The target is a HIT family protein from Vibrio.

Target sequence: LRCSPLNRALCLIWKWSVVMVVFEDDNFMVSPCRSCNIPGYLIVECKDAISSLSQLSVDAQKDLGVLLALLESAVTKTLSPEQVYCARFGESGGNLHFHVFPRSTVVTEQYLEYFPTQEALIHGPILFDWAREYYKVETKTLSQEVIVAADSVIDYLATT

Starting binder sequence: SRLRRLVRQLVRAWQRYAADPSSRNFREFVRRAFDLIELQRETGVGEEEFLDRVFALIAEIEAE

Co-folded model of the target and the binder:
């Protein structure tokens, strides 16, 4: 029953609604942010239980730089955001992780309804914090819009 | 039934995607899969039991 292409595809979408891996190597796992309904917002997480960048081996540090650049390109090409933010904070604990966040036209336009004086120059850190709260979700499942955006990134990575 | 109707829509969306794997057809297929995910959650039926039912309906519909 599960052997047919349709059955396998349905099961894949079902799995993705619970957990979706966009990219993985020996050191890092990339997945959509689960706390926000923001298509294309990715989390790069270190698989080892380390909390600082300097704790990575030199090779892993180099791989991270390459990965962040690759993800920026993928998000740019697939979603055409106005900017891509790359940020690391570390205040919540857990493994070392980076945010790769697409500042889309839709998010920016919504933001400017609350912060109209920033039309000439967006205050990125303020927008980033505001967006994560404004689009916050409590569900354990990814939305279809998040899944579709993430799959576009997967497809891009597979062809480059 | 509501389940059978949603499964028929899923099969139709898959056939379009299989014939023309465009992003528009993929998005439609994902939407139809989510219709079923939402129904499973609404009914509270376990995932395995629900999917077994869906697979049986797919086989019936494809045999029509």
């Amino acid at each position: 029953l599960r052997c047919s292409p349709l059955n396998r595809a349905l099961c894949l979408i079902w799995k993705w609604s619970v957990v979706m891996v966009v990219f993985e190597d020996d050191n890092f796992m990339v997945s959509p942010c689960r706390s926000c309904n923001i298509p294309g917002y990715l989390i790069v997480e270190c698989k080892d239980a380390i909390s600082s960048l300097s704790q990575l081996s030199v090779d892993a540090q180099k791989d991270l730089g390459v990965l962040l650049a690759l993800l920026e390109s993928a998000v740019t090409k697939t979603l055409s955001p106005e900017q891509v933010y790359c940020a690391r904070f570390g205040e919540s604990g857990g493994n070392l992780h980076f945010h790769v966040f697409p500042r889309s036209t839709v998010v920016t336009e919504q933001y400017l309804e609350y912060f109209p004086t920033q039309e000439a120059l967006i205050h990125g850190p303020i927008l980033f914090d505001w967006a994560r709260e404004y689009y916050k979700v409590e569900t354990k499942t990814l939305s279809q819009e998040v899944i579709v955006a993430a799959d576009s990134v997967i497809d891009y990575l597979a062809t480059t | 039934s509501r389940l059978r109707r949603l499964v028929r829509q899923l099969v139709r969306a898959w056939q379009r995607y299989a014939a023309d794997p465009s992003s528009r057809n993929f998005r439609e297929f994902v939407r139809r899969a989510f219709d079923l995910i939402e129904l499973q959650r609404e009914t509270g039926v376990g995932e395995e039991e629900f999917l077994d039912r869906v697979f049986a309906l797919i086989a019936e519909i494809e045999a029509e």

All structures and binding outcomes here are computed estimates, and none has been measured.

Problem. The binder's Ala33, in its second helix, rests against target Ile13. Does Ala33Gly reduce predicted affinity?

Solution. Yes, it reduces it. Glycine only grazes target Leu10, and losing the methyl group probably costs both packing and helix stability. The starting design remains the current lead.

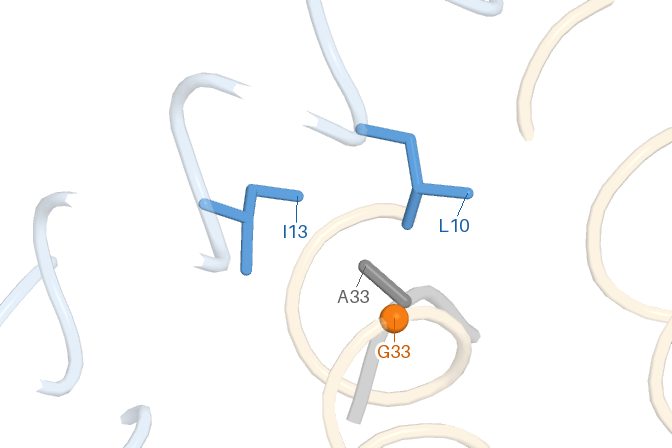
Ala33Gly beside target Leu10 and Ile13, with the old side chain gray, the new one orange and target residues blue. Throughout, dashed lines are the polar contacts of just the one model drawn; the discussion ignores those that don't recur across predictions.

Problem. In the same helix, Phe26 lies against target Asp151 and Leu36 against target Trp14. If I introduce Phe26Arg and Leu36Gln, does predicted binding go down?

Solution. No, it goes up, and both changes enter the lead. Arg26 forms salt bridges with target Asp151 and Asp155, while Gln36 keeps the tryptophan contact. A positive charge plausibly suits this acidic patch, though the mutant cannot apportion credit.

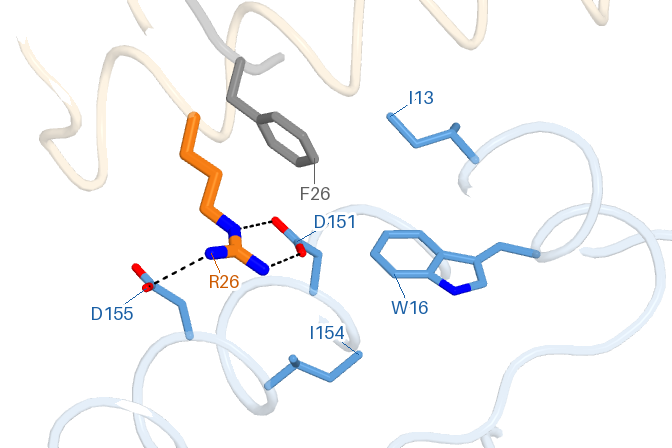
Phe26Arg with target Ile13, Trp16, Asp151, Ile154 and Asp155.

Problem. The binder's Gln36 packs against target Trp14. What is the net effect of Gln36Met on predicted binding?

Solution. A net loss. Methionine also reaches target Leu10, but the binder's Arg26 loses its salt bridge to Asp155. The extra hydrophobic contact may not repay shifts elsewhere.

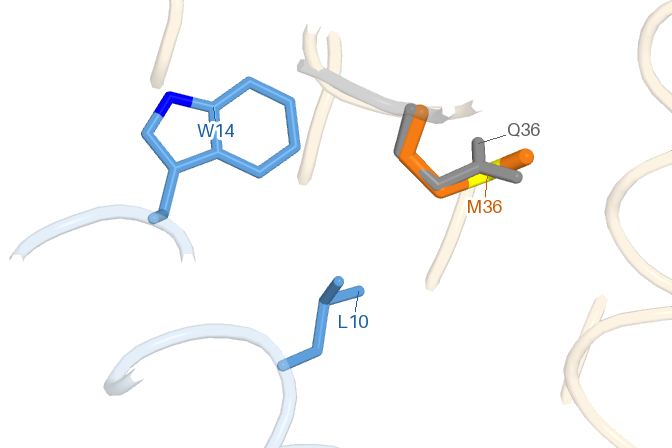
Gln36Met with target Leu10 and Trp14.

Problem. The binder's Arg31, in the second helix, touches target Gln144 and Val148 and hydrogen-bonds to the former. Does Arg31Ala reduce predicted affinity?

Solution. No, it raises it, and the lead adopts Ala31. Alanine hardly reaches Gln144, but the binder's Val30 regains contact with target Val148, and Phe34 with target Ile13. Removing a long side chain may let these hydrophobic neighbors settle better.

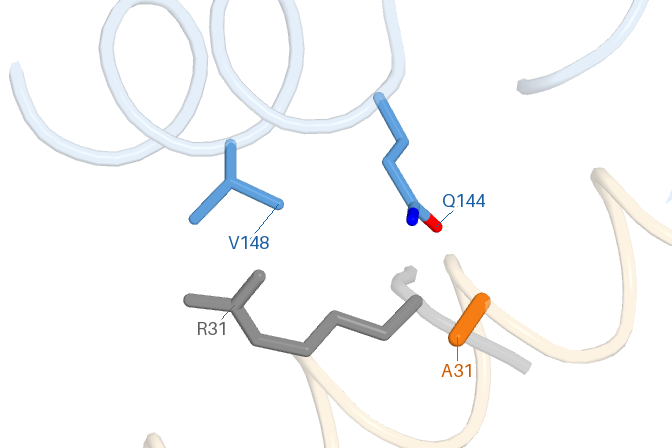
Arg31Ala with target Gln144 and Val148.

Problem. The binder's own Trp14, in its first helix, covers target Pro5, Leu6 and Ala9. If I introduce Trp14Leu, does predicted binding go down?

Solution. Yes, it drops sharply. The binder can no longer be placed reliably, so new contacts are unknown. Leucine is probably too small to replace the broad indole ring.

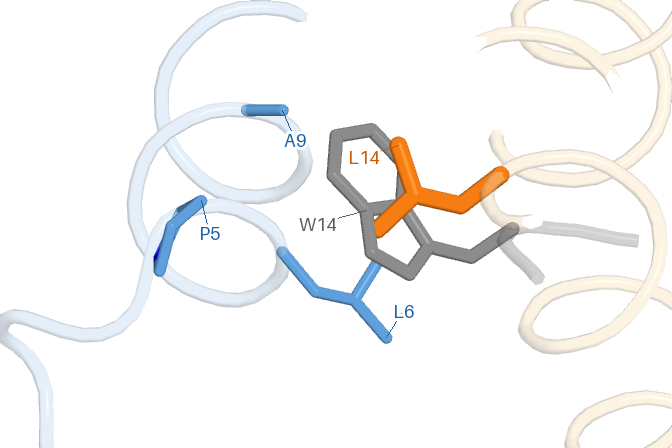
Trp14Leu with target Pro5, Leu6 and Ala9.

Problem. The binder's Ala31 grazes target Gln144, and Val45, in a loop, has no lasting target contact. What is the net predicted effect of Ala31Ser with Val45Met?

Solution. A net loss in binding. Ser31 only brushes target Gln144 and Val148, Met45 makes no stable contact, and the binder's Phe34 leaves target Ile13. That lost packing may matter, but neither change can be singled out.

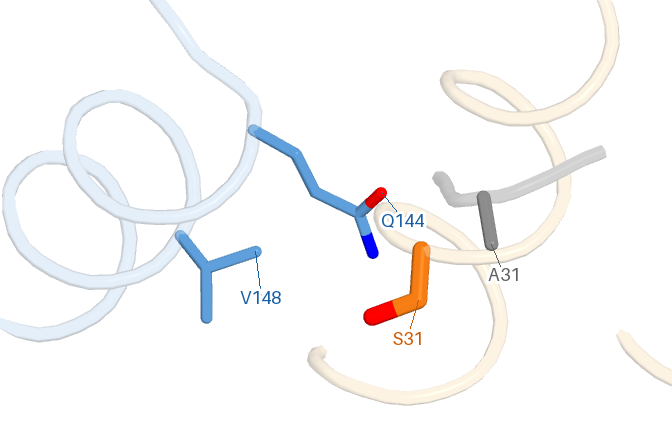
Ala31Ser with target Gln144 and Val148.

Problem. The binder's Gln40, late in the second helix, lies against target Trp14. Does Gln40Asn reduce predicted affinity?

Solution. Yes, it reduces it. Asparagine still meets the ring, but the binder's Phe34 again loses target Ile13. The shorter amide may require a less favorable seating of the helix.

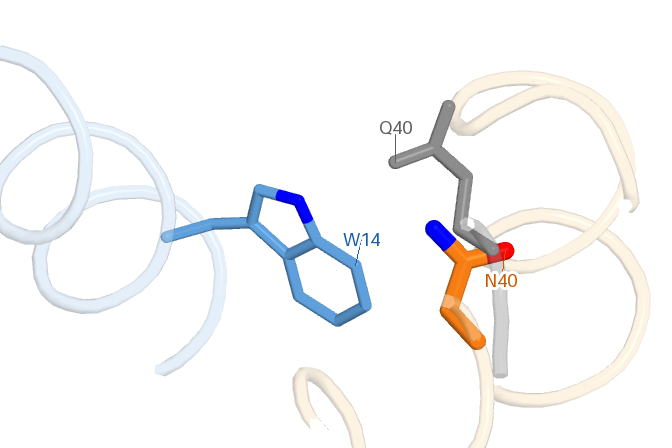
Gln40Asn with target Trp14.

Problem. The binder's Phe29 packs against target Leu6 and Ala9, while Glu62, in the third helix, just brushes Leu6. If I introduce Phe29Leu and Glu62Arg, does predicted binding go down?

Solution. Yes, it drops. Leu29 only skims target Leu6 and Ile13, and Arg62 finds no lasting partner. Salt bridges appear elsewhere, but several packing contacts vanish, including that of binder Trp14 with target Ala9. Either change could be responsible.

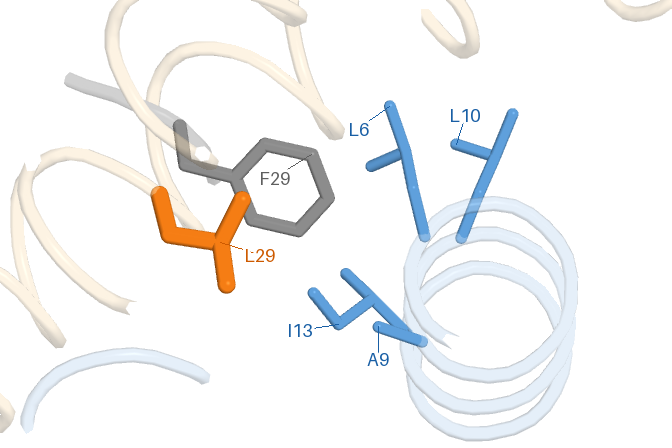
Phe29Leu with target Leu6, Ala9, Leu10 and Ile13.

Problem. The binder's Trp14 covers target Pro5, Leu6 and Ala9, and its Gln36 meets the target's Trp14. What is the net predicted effect of Trp14Leu with Gln36Asp?

Solution. A large loss in binding, with no trustworthy bound arrangement. Trp14Leu does this alone, so the mutant says little about aspartate at position 36.

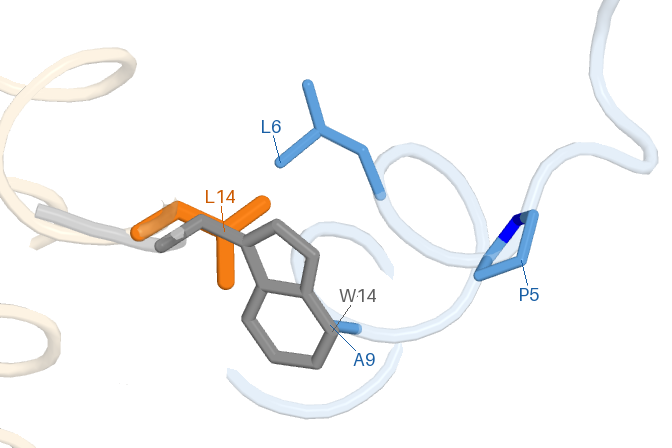
Trp14Leu with target Pro5, Leu6 and Ala9.

Problem. The binder's Val7, in the first helix, has no consistent contact with the target. Does Val7Thr reduce predicted affinity?

Solution. Yes, it reduces it. Threonine also stays off the target, while the binder's Glu47 loses a hydrogen bond to target Trp14. Local contacts do not explain this, although threonine's lower helix preference might contribute.

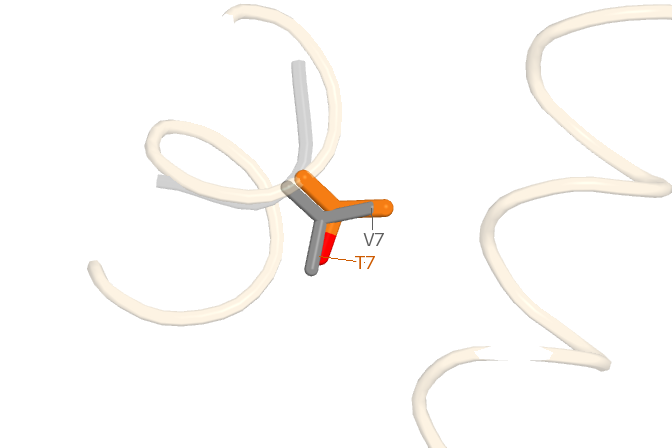
Val7Thr, with no target residue close enough to draw.

Problem. The binder's Ala33 sits against target Ile13. If I introduce Ala33Gln, does predicted binding go down?

Solution. Yes, it drops steeply. Glutamine touches target Leu10 as well as Ile13, and the binder's Leu51 loses Leu10. A longer, polar side chain probably fits poorly into this close hydrophobic contact.

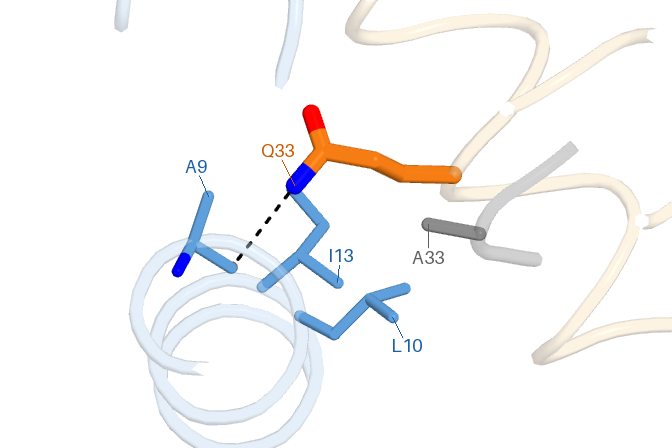
Ala33Gln with target Ala9, Leu10 and Ile13.

Problem. The binder's Val30, in the second helix, contacts target Ile13 and Val148. What is the net effect of Val30Ile on predicted binding?

Solution. A net gain, so Ile30 joins the lead. It keeps both contacts and reaches target Asp151, against which the binder's Arg26 now packs too. The additional carbon likely fills spare room while preserving a branched, hydrophobic shape.

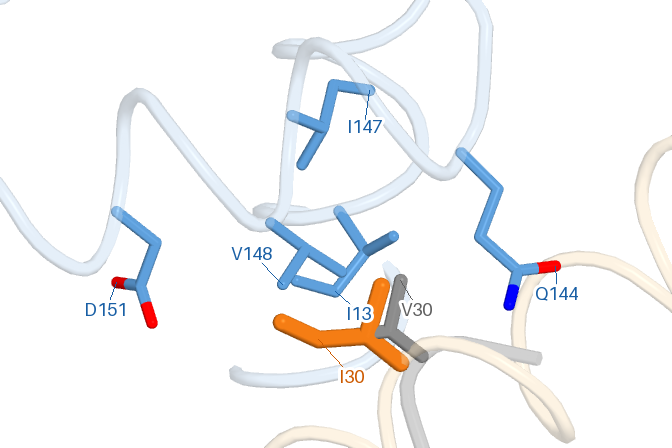
Val30Ile with target Ile13, Gln144, Ile147, Val148 and Asp151.

Problem. The binder's Arg26 lies against target Asp151 and forms a salt bridge with it. Does Arg26Gly reduce predicted affinity?

Solution. Yes, it greatly reduces it. Glycine keeps no stable target contact. The result supports a role for the charge pair, though lost packing and a more flexible helix could also count.

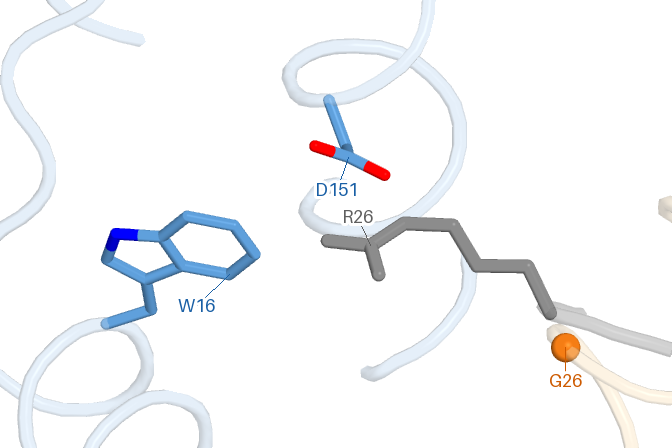
Arg26Gly with target Trp16 and Asp151.

Problem. The binder's Ala31 makes only glancing contact with target Gln144. If I introduce Ala31Asn, does predicted binding go down?

Solution. Yes, it drops, although asparagine hydrogen-bonds to Gln144. As with arginine here, that bond apparently fails to offset the cost of a larger side chain.

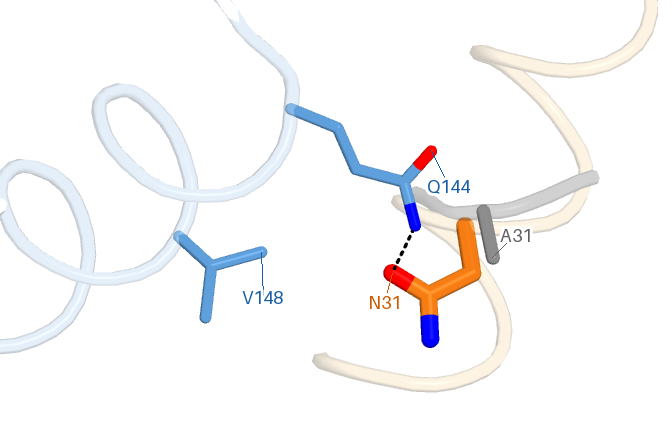
Ala31Asn with target Gln144 and Val148.

Problem. The binder's Phe29 rests on target Leu6 and Ala9, and Ala33 on target Ile13. What is the net predicted effect of Phe29Ile with Ala33Met?

Solution. A net loss in binding. Met33 spreads across target Ala9, Leu10 and Ile13, but Ile29 loses touch with the target, and the binder's Leu10 parts from the target's Leu10. Crowding at 33, the missing ring at 29, or both may be responsible.

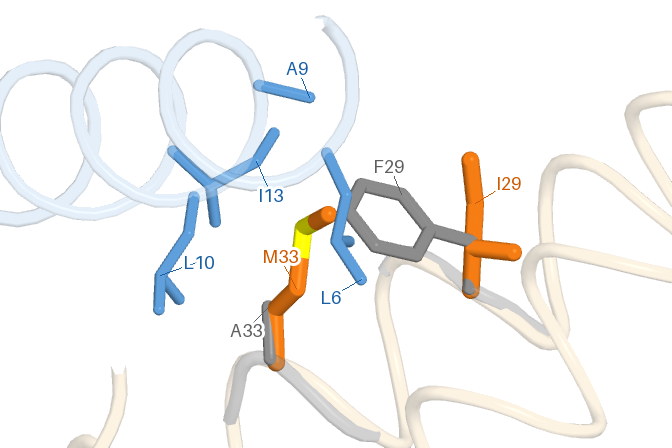
Ala33Met and Phe29Ile with target Leu6, Ala9, Leu10 and Ile13.

Problem. The binder's Trp14 spans target Pro5, Leu6 and Ala9, while Ala31 grazes target Gln144. Do Trp14Val and Ala31Val together reduce predicted affinity?

Solution. Yes, they greatly reduce it. Val14 retains only Leu6, and Val31 packs against Gln144. Losing the ring is a likely cause, given Trp14Leu, but added bulk at 31 may contribute.

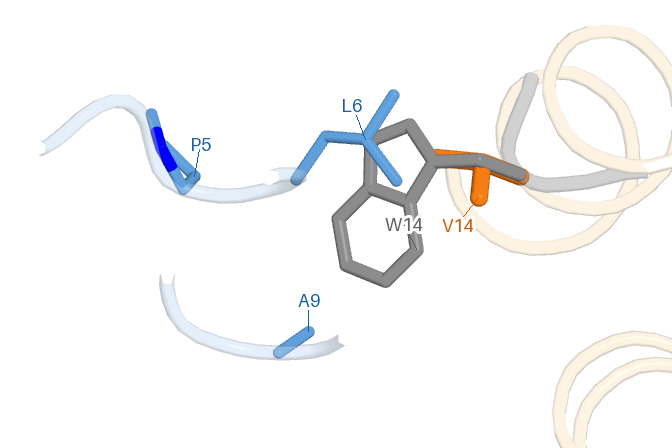
Trp14Val with target Pro5, Leu6 and Ala9.

Problem. The binder's Ala31 lies just within reach of target Gln144. If I introduce Ala31Leu, does predicted binding go down?

Solution. Yes, it drops sharply. Leucine packs against Gln144, but a bulky hydrocarbon probably suits this polar neighbor poorly and may obstruct a close approach.

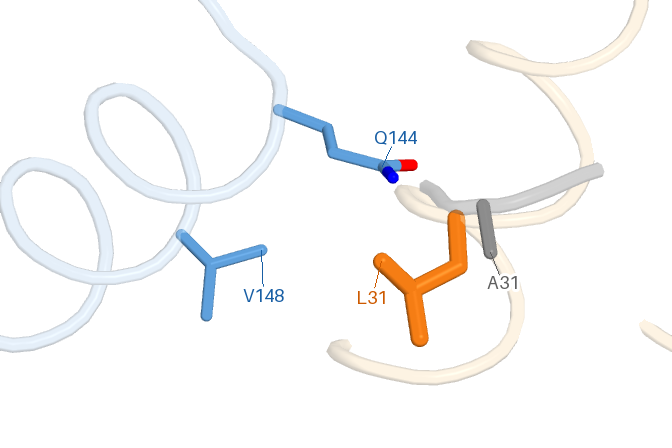
Ala31Leu with target Gln144 and Val148.

Problem. The binder's Phe29 contacts target Leu6 and Ala9, and Ala31 brushes target Gln144. What is the net predicted effect of Phe29Leu with Ala31Gly?

Solution. Essentially no net effect, and the lead stays unchanged. Leu29 skims target Leu6 and Ile13, while Gly31 still grazes Gln144. Both changes may be tolerated, or they may offset each other, so the ring at 29 does not appear essential.

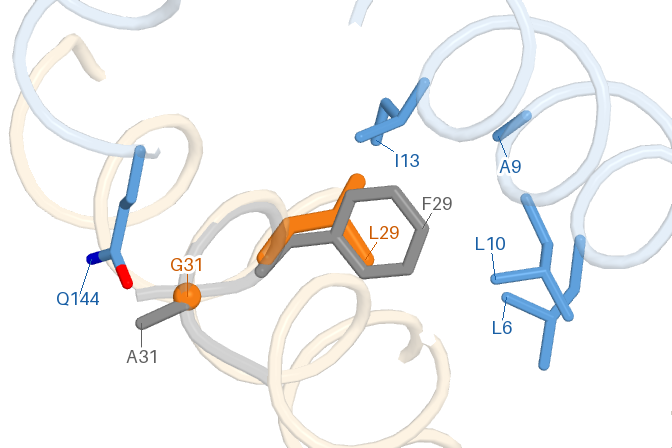
Phe29Leu and Ala31Gly with target Leu6, Ala9, Leu10, Ile13 and Gln144.

The best design carries Phe26Arg, Val30Ile, Arg31Ala and Leu36Gln. It is predicted to bind far better than the starting design, and its interface is modelled with confidence.

Final binder sequence: SRLRRLVRQLVRAWQRYAADPSSRNRREFIARAFDQIELQRETGVGEEEFLDRVFALIAEIEAE

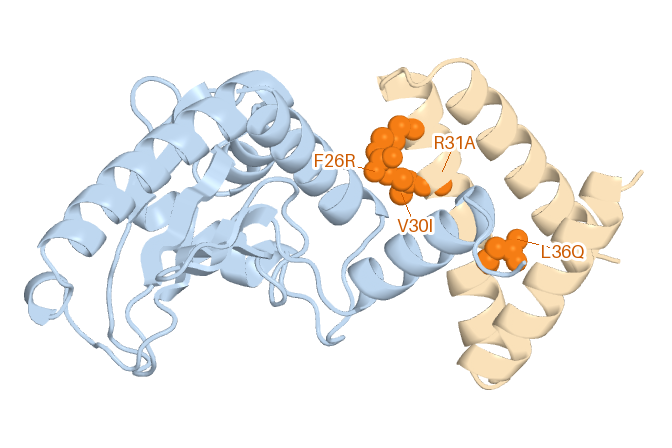
The final complex, with the target pale blue, the binder pale orange and side chains that differ from the start shown as orange spheres.

The predictions favor a binder that covers the target's hydrophobic helical surface and supplies a positive charge at its acidic edge. Binder position 14 calls for tryptophan over target Pro5, Leu6 and Ala9, and position 26 for arginine beside target Asp151. Isoleucine at 30 spans target Ile13 and Val148 with better predicted binding than valine. Alanine is preferred at 33, against target Ile13, and position 31, facing target Gln144, does best when very small.

Around the target's Trp14, the predictions favor glutamine over methionine at binder position 36 and over asparagine at 40. Phenylalanine at 29 and valine at 7 are reasonable to keep. The binder's Leu10, Phe34, Ile37, Glu47, Phe50, Leu51, Phe55 and Ile58 also line the modelled interface, but their preferences are untested.

The changes to avoid, by these predictions, are smaller aliphatic residues at 14, glycine at 26 or 33, and added bulk at 31 or 33, even when the larger side chain makes a new contact.